Target, a DUF6299 domain-containing protein (possibly a single domain of it): MSSRPALATAAGATLLLLAAGPAAPAEPYETVSVDPTGRVAADGAVTLSGTYRCTGGTGPVFVSSSVGQGSPTVKHGIGGTRAVCDGMDHRWENTGKPTPGHLKPGAARGEATLMELRPEGGLPLPRFHAAQQQDITLTEG

Starting design, a 68-residue minibinder: DIIKEMKKIEKKENFAEYFSFPYEQYLKKVKKYIKKNPKMSEKEIKKLKKKFSESLRKMKRQAFSNLQ

Computed backbone of the complex, before any changes:
């Protein structure tokens, strides 16, 4: 195990890390991604996957996903998964069966959202924490 | 029948055929709310319909965000 003179490199970075800009990052670090590859099974089931990170909220949060091919106005919902919003990176995977014959192997457009159902006087209101649209490829299986 | 009215709103917003797990959870909670409040006033029903329409439009906008 070799020791490195990391002290010399860390010294400059340490001064910068005095959090000279800590007041600036009040930005939410919430994100969601769609993997570039999804799957379409012989029975028409489509599986999408990706990553997410979210924080807080007063209601349940879901990773909602959809996929479309051909016309840009057509999208099919592909399941949903309950999100864990603890500020850490997590993976998601949704499987659904859109109307048969609409999705085939090949190029597609995927979308994922982090959607909260926030209660307002007992009624849920959707609030979106993050979204991503991604050109993806659907593969057989 | 408020459930029937809500289905008309869903159709008017052209949201039919687009079911996902979060939308199913949303509907479950709205139906539960209606069951807990069986004698809502006309004003309360109008408010519920408006909130339902707004929620469908938000979900539709997010689901079709690349459609403009």
């Amino acid at each position: 195990m070799s020791s490195r003179p990391a002290l010399a490199t860390a010294a400059g970075a340490t001064l910068l890390l005095l959090a000279a800009g800590p007041a600036a990052p009040a930005e939410p670090y919430e994100t969601v991604s769609v993997d570039p590859t999804g799957r379409v099974a012989a029975d028409g089931a489509v599986t999408l996957s990706g990553t997410y990170r979210c924080t807080g909220g007063t209601g349940p949060v879901f990773v909602s996903s959809s996929v479309g091919q051909g016309s840009p106005t057509v999208k099919h919902g592909i399941g949903g998964t309950r999100a864990v919003c603890d500020g850490m990176d997590h993976r998601w995977e949704n499987t659904g069966k859109p109307t048969p014959g609409h999705l085939k192997p090949g190029a597609a457009r995927g979308e994922a959202t982090l959607m909260e159902l926030r209660p307002e006087g007992g009624l849920p209101l959707p609030r979106f924490h993050a979204a991503q649209q991604q050109d993806i490829t659907l593969t057989e299986g | 029948d408020i459930i029937k009215e809500m289905k008309k709103i869903e159709k008017k917003e052209n949201f039919a055929e687009y079911f996902s797990f979060p939308y199913e959870q949303y509907l479950k909670k709205v139906k539960k709310y209606i069951k807990k409040n069986p004698k809502m006033s006309e004003k309360e029903i109008k408010k519920l319909k408006k909130k339902f329409s707004e929620s469908l439009r938000k979900m539709k906008r997010q689901a079709f965000s690349n459609l403009q």

The site lay across target strands carrying Phe62, Ser64, Gly79, Gly80, Thr113 and Met115, and extended to a hydrophobic stretch from Leu123 to Phe128. The binder covered it with its second and third helices and adjoining loops. All structures and binding effects described here were computed, and none has been checked by experiment. Each mutant was made from, and compared with, the working design, meaning the best one so far.

The P22F/K58Q/L67N mutant was predicted to bind more weakly than the starting design. Binder Pro22, in helix 2, had rested against target Phe62, Ser64 and Met115, while Lys58 lay on target Pro126 and Phe128, and Leu67 on target Thr73. A phenyl ring may have been too bulky at position 22, but the mutant could not be placed reliably, and the three substitutions could not be separated.

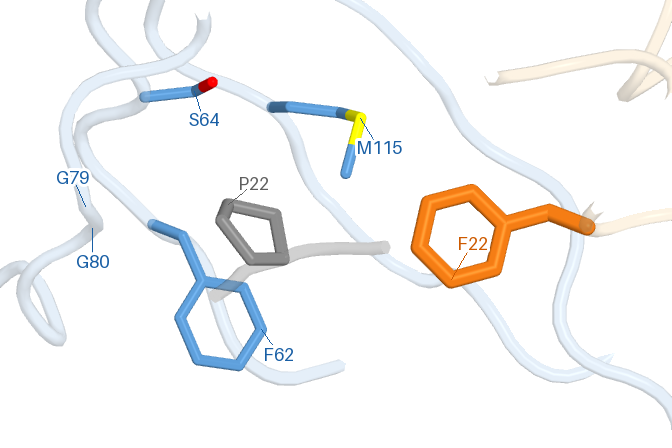
P22F near target Phe62, Ser64 and Met115, with the mutant laid onto the earlier pose and the old side chain gray, the new one orange and target residues blue. Only one of the repeated predictions is pictured each time, with dashes for its possible hydrogen bonds; the text counts only contacts that most of the models share.

With M59I alone, the modelled interface deteriorated. Met59, in binder helix 3, had packed against target Met115 and Pro126, and the isoleucine version had no well-defined binding position. Isoleucine is also hydrophobic but is shorter and branches near the backbone, suggesting that methionine's reach and flexibility mattered here.

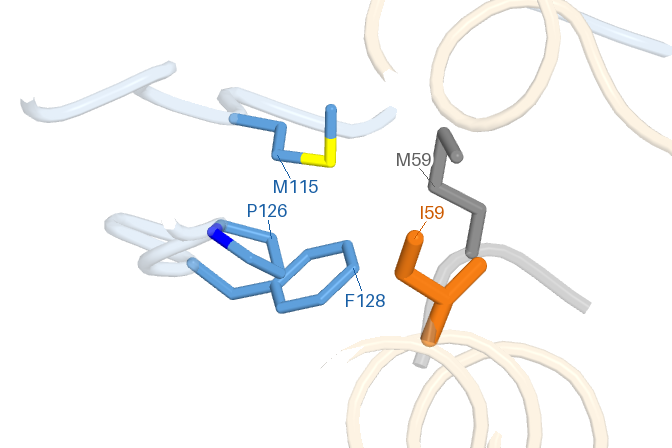
M59I with target Met115, Pro126 and Phe128.

Y26F/Y33L/S55R also gave weaker predicted binding. In helix 2, Tyr26 had covered target Leu117 and Pro124, and Tyr33 target Gly122 and Leu123. Ser55, in helix 3, had sat against target Pro126. Losing a hydroxyl, losing a ring or forcing arginine against the proline could each have been costly, and no dependable pose emerged to distinguish them.

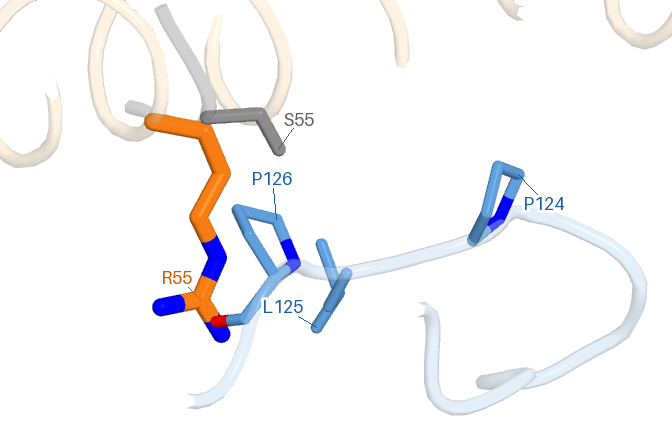
S55R beside target Pro124, Leu125 and Pro126, with the mutant laid onto the earlier pose.

The modelled interface deteriorated with Y33M/Q62S/L67N. These substitutions removed the binder's ring from target Gly122 and Leu123, shortened a loop side chain that had reached target Thr113 and Phe128, and made the leucine on target Thr73 polar. Reduced packing was a plausible cause, although the mutant's placement was uncertain.

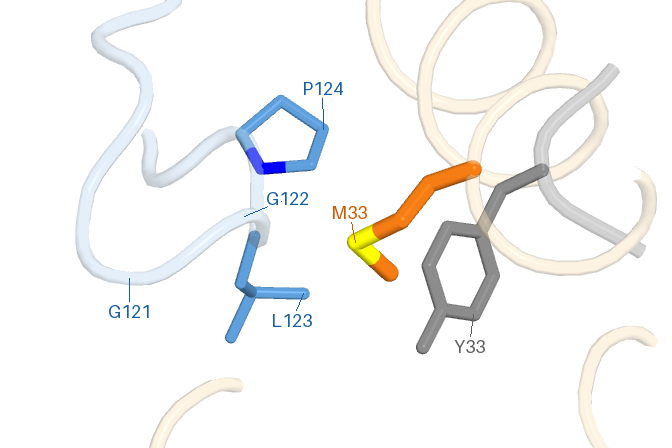
Y33M next to target residues Gly121 to Pro124.

F21L/Y33R/S55K was predicted to bind more weakly, again without a settled pose. Binder Phe21, in helix 2, had lain over target Phe62, Gly79 and Gly80. Glycines leave the backbone exposed, which can suit a flat ring better than leucine. The mutant also put positive charges where the binder had met nonpolar target Leu123 and Pro126.

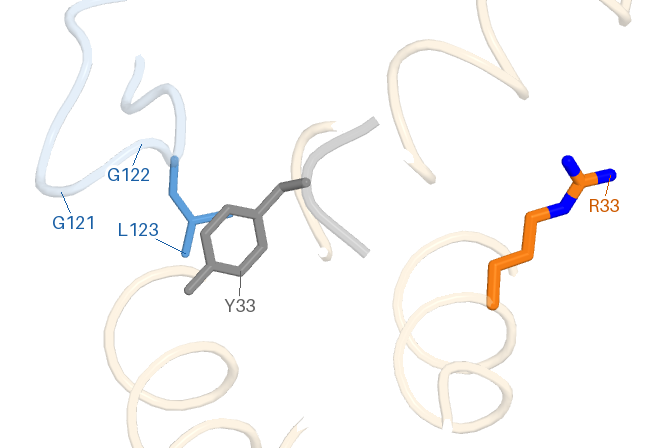
Y33R near target Gly121, Gly122 and Leu123, with the mutant laid onto the earlier pose.

F19N was predicted to bind more tightly and became the working design. Phe19, in the binder loop before helix 2, had only grazed target Gly77, whereas asparagine hydrogen-bonded to that glycine's backbone. Binder Met59 also gained contact with target Phe128. The likely lesson was that a short amide made better use of this exposed backbone than a ring that hardly reached it.

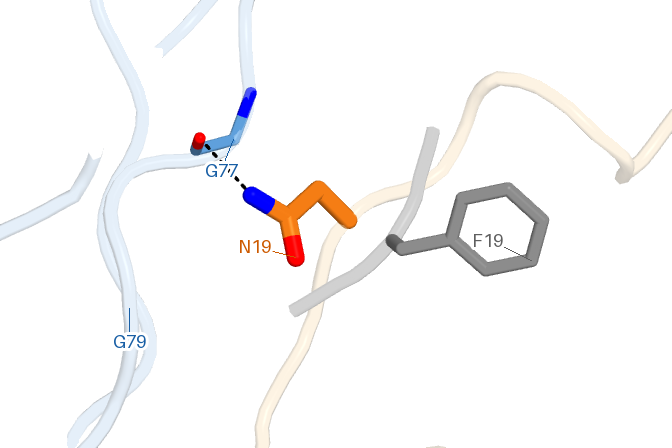
F19N with target Gly77 and Gly79.

With I2L/P22E/Q62M, the modelled interface improved greatly, and all three substitutions were carried forward. Glu22 kept proline's packing on target Ser64 and Met115, gave up Phe62, reached Phe128 and hydrogen-bonded to Thr113. Binder Met62 lay on target Phe128 as glutamine had, and position 2, in helix 1, had no lasting target contact either way. The binder shifted, and its Lys58 stopped packing on target Pro126. Glutamate's hydrogen bond offered an attractive explanation, but this mutant did not isolate it.

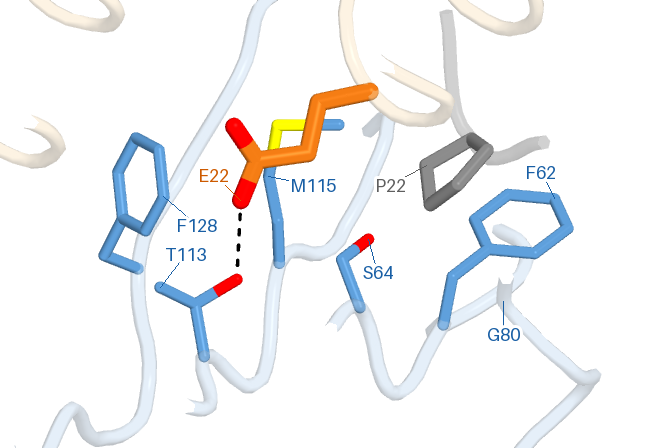
P22E among target Phe62, Ser64, Thr113, Met115 and Phe128.

E22L alone was predicted to bind far more weakly than the new working design and had no reliable pose. Leucine could offer hydrocarbon to target Met115 and Phe128 but could not replace the hydrogen bond to Thr113. This suggested that binder position 22 benefited from glutamate's particular combination of an unbranched stem and a carboxylate tip.

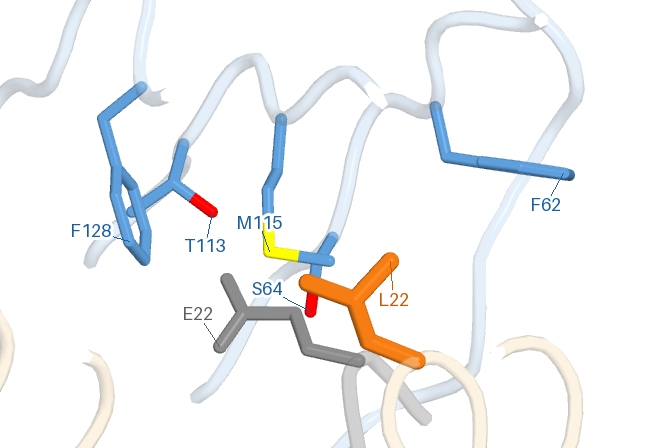
E22L with target Ser64, Thr113, Met115 and Phe128.

The modelled interface deteriorated sharply with E22K/L48Y/K51R, and the binder adopted a different pose. Lys22 lay on target Phe62 and Gly80, abandoning all of glutamate's partners. In helix 3, Tyr48 extended leucine's contact with target Leu123 to Pro124 and Leu125 and hydrogen-bonded to the Pro124 backbone. Arg51 kept target Leu125, lost Leu123 and formed a salt bridge with Glu120. These appealing new contacts evidently did not compensate for what was lost.

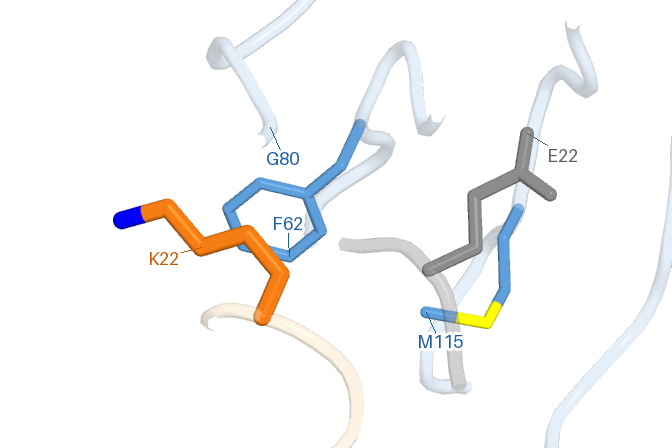
E22K near target Phe62, Gly80 and Met115, with the old binder laid onto the new pose.

Predicted binding was much weaker for E22P/Q25P/S65K, whose position on the target was unresolved. It removed the glutamate, replaced the Gln25 that had packed on target Phe62, and changed loop residue Ser65, which had made a backbone hydrogen bond to target Gln133. Proline cannot donate a backbone hydrogen bond, so Pro25 may also have distorted helix 2.

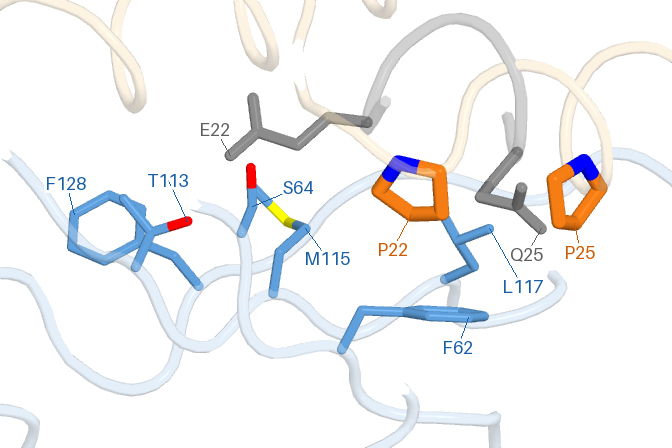
E22P and Q25P with target Phe62, Ser64, Thr113 and Met115.

F21Y/S55K/N66H was likewise predicted to bind much more weakly, with no trustworthy pose. It added a hydroxyl to the binder ring on target Phe62, Gly79 and Gly80, and put lysine where serine had met target Pro126. Either could have crowded the interface. Loop residue Asn66 had only brushed target Arg109 and Gln133.

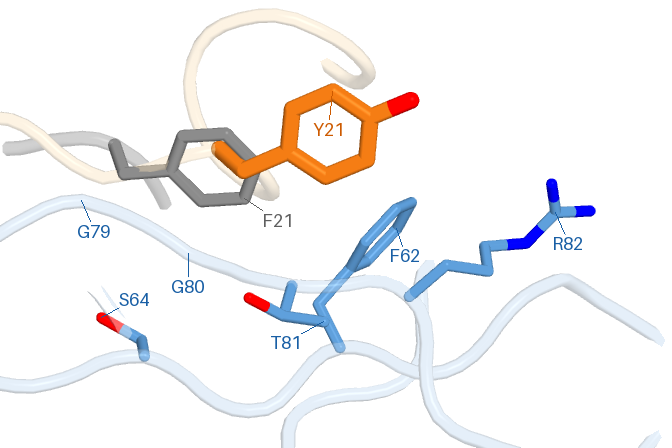
F21Y near target Phe62 and residues Gly79 to Arg82.

With F21V/E22P/K58E, the modelled interface deteriorated greatly and the binder shifted. Val21 kept target Phe62 and Gly80 but lost Gly79, and Pro22 moved onto the same pair, away from Thr113 and Met115. Glu58 still touched target Phe128 but lacked lysine's hydrogen bond to the Pro126 backbone, which a carboxylate cannot donate. Binder Tyr26 and Val30 gained packing on target Pro124, while Tyr26 lost Pro126 and binder Ala63 lost its backbone hydrogen bond to target Lys75.

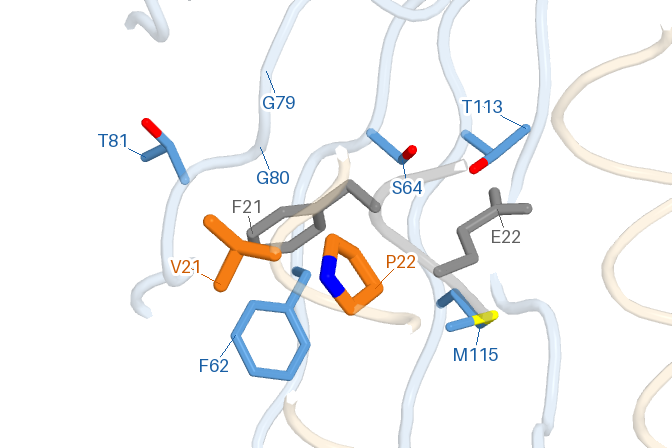
F21V and E22P with target Phe62, Gly79, Gly80, Thr113 and Met115.

Y33F/K58D/S65T was predicted to bind more weakly. Phe33 retained target Gly122 and Leu123 but lost Pro124, which binder Val30 picked up. The short Asp58 scarcely reached target Phe128 and made no hydrogen bond to Pro126, while Thr65 lost serine's bond to target Gln133. Binder Glu22 also came off target Phe128. Several small losses probably added up.

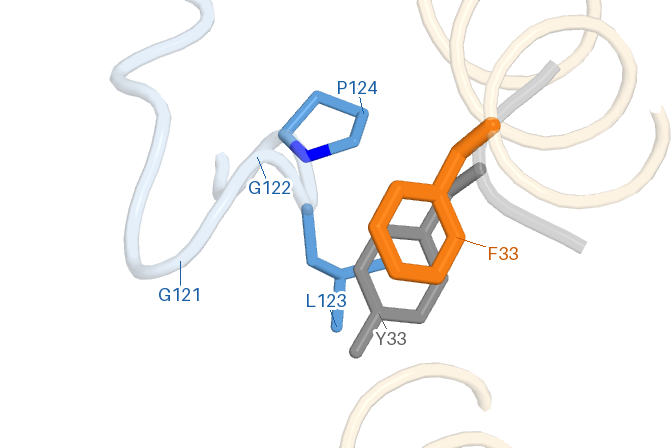
Y33F alongside target Gly122, Leu123 and Pro124.

A large deterioration of the modelled interface followed F21V/E22Q/S55N. The binder lost its ring over the target glycines, carried a larger residue at the Pro126 contact, and had a neutral amide in place of the glutamate. Glutamine can still hydrogen-bond, but with two accompanying substitutions and no clear pose, this did not establish that the charge was essential.

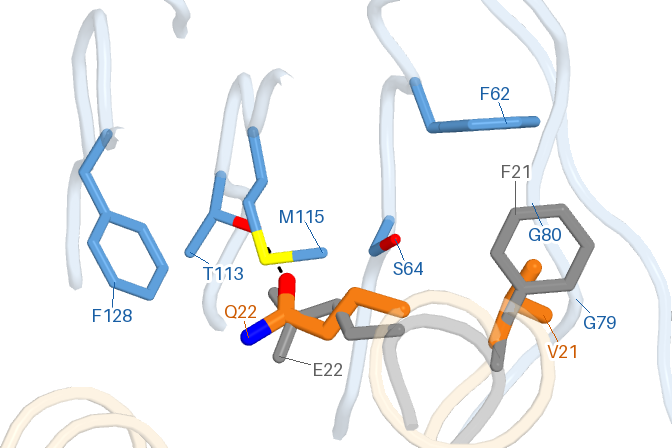
F21V and E22Q near target Phe62, Gly79, Gly80, Thr113 and Met115.

Q25H/S55G/F64E gave far weaker predicted binding and could not be positioned with confidence. Binder Gln25 had packed on target Phe62, Ser55 on Pro126 and loop residue Phe64 on Thr73. Glycine may have loosened helix 3, and glutamate replaced a hydrophobic ring with a charge, but histidine's own effect remained unknown.

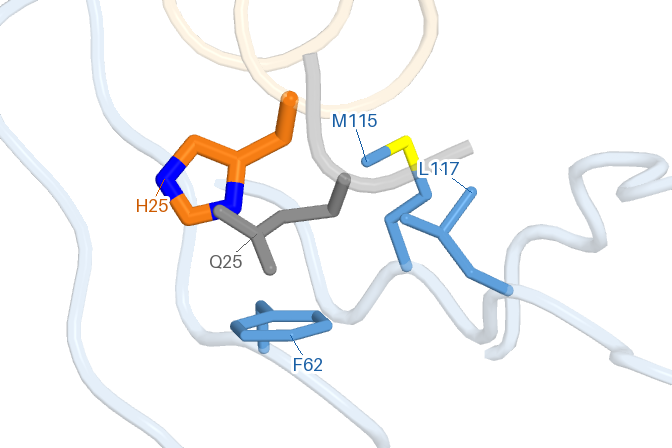
Q25H with target Phe62, Met115 and Leu117.

E22F/E42K/M62K was predicted to bind far more weakly. In a shifted pose, Phe22 spread over target Phe62, Met115, Glu116, Leu117 and Pro126 but had no bond to Thr113. Binder Lys62 stayed on target Phe128, and position 42 remained clear of the target. Binder Tyr18 and Asn19 gained hydrogen bonds to target Glu111 and Ser64, respectively. However, binder Lys51 left target Leu123, and Lys58 lost both Pro126 and Phe128, suggesting that the rearrangement cost helix 3 part of its grip.

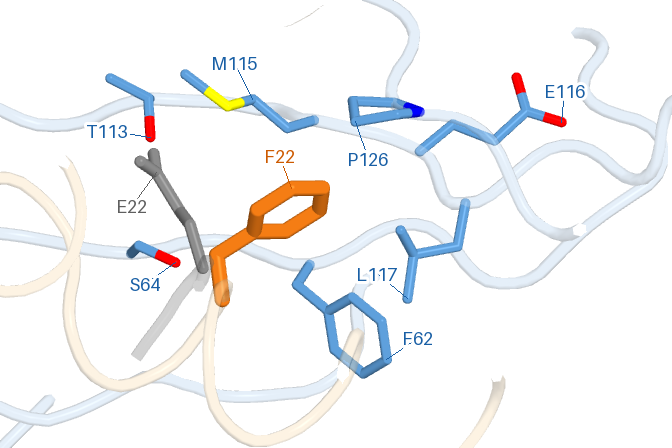
E22F among target Phe62, Thr113, Met115, Leu117 and Pro126.

The modelled interface improved with K29E/V30M/L67S, which became the working design. In helix 2, Met30 packed on target Leu123 and Pro124, where valine had hardly reached Pro124. Glu29 kept lysine's contacts with target Pro60, Leu117 and Pro124, while Ser67 gave up leucine's contact with target Ala131. Binder Tyr18 gained a backbone-to-backbone hydrogen bond with target Gly77, and Asn19 packed on Gly77 and bonded to Ser64. Glu22 lost target Thr113 and Phe128 but now hydrogen-bonded to Ser64, so the Thr113 bond itself appeared dispensable. Methionine's longer reach plausibly helped, though its contribution was not isolated.

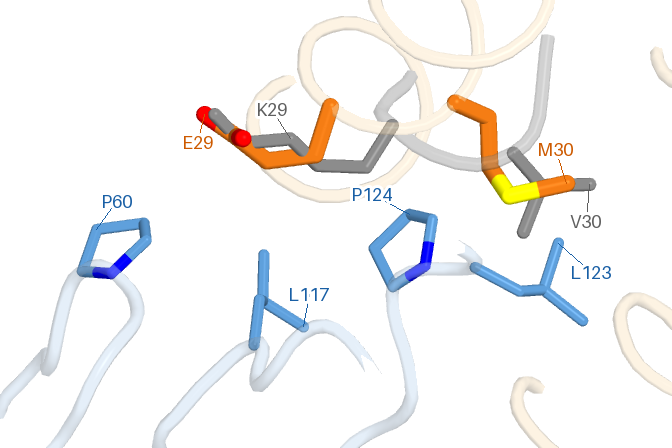
K29E and V30M with target Pro60, Leu117, Leu123 and Pro124.

This design, carrying I2L/F19N/P22E/K29E/V30M/Q62M/L67S, was the best overall. It had a confidently modelled interface and was predicted to bind far more tightly than the starting design.

Final sequence: DLIKEMKKIEKKENFAEYNSFEYEQYLKEMKKYIKKNPKMSEKEIKKLKKKFSESLRKMKRMAFSNSQ

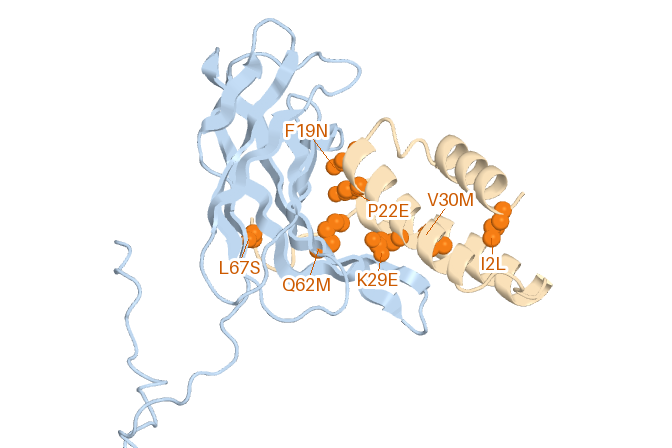
The final complex, with the target pale blue, the binder pale orange and side chains that differ from the start shown as orange spheres.

For this target, the predictions favored polar side chains at selected points along the strands, surrounded by close nonpolar packing. Single substitutions gave the firmest evidence: asparagine over phenylalanine at binder position 19, near target Gly77 and Ser64; glutamate over leucine at 22, near target Ser64 and Met115; and unbranched methionine over isoleucine at 59, against target Met115, Pro126 and Phe128.

The remaining preferences rested on contacts and combined substitutions. The best model kept a flat Phe21 over target Phe62 and the glycines, with Gln25 beside it. Binder Tyr26, Met30, Tyr33 and Leu48 gathered around target Leu123 and Pro124, with Tyr26 also bonding to the Pro124 backbone. A small Ser55 sat against target Pro126, and a long hydrogen-bond donor, Lys58, reached that proline's backbone while lying on Phe128. The predictions argued for avoiding hydrophobic or positive replacements for Glu22, and more tentatively for avoiding smaller residues at 21, bulky ones at 55, acidic ones at 58 and proline at 25. They also gave no reason to pursue extra contacts that came with the loss of these anchors.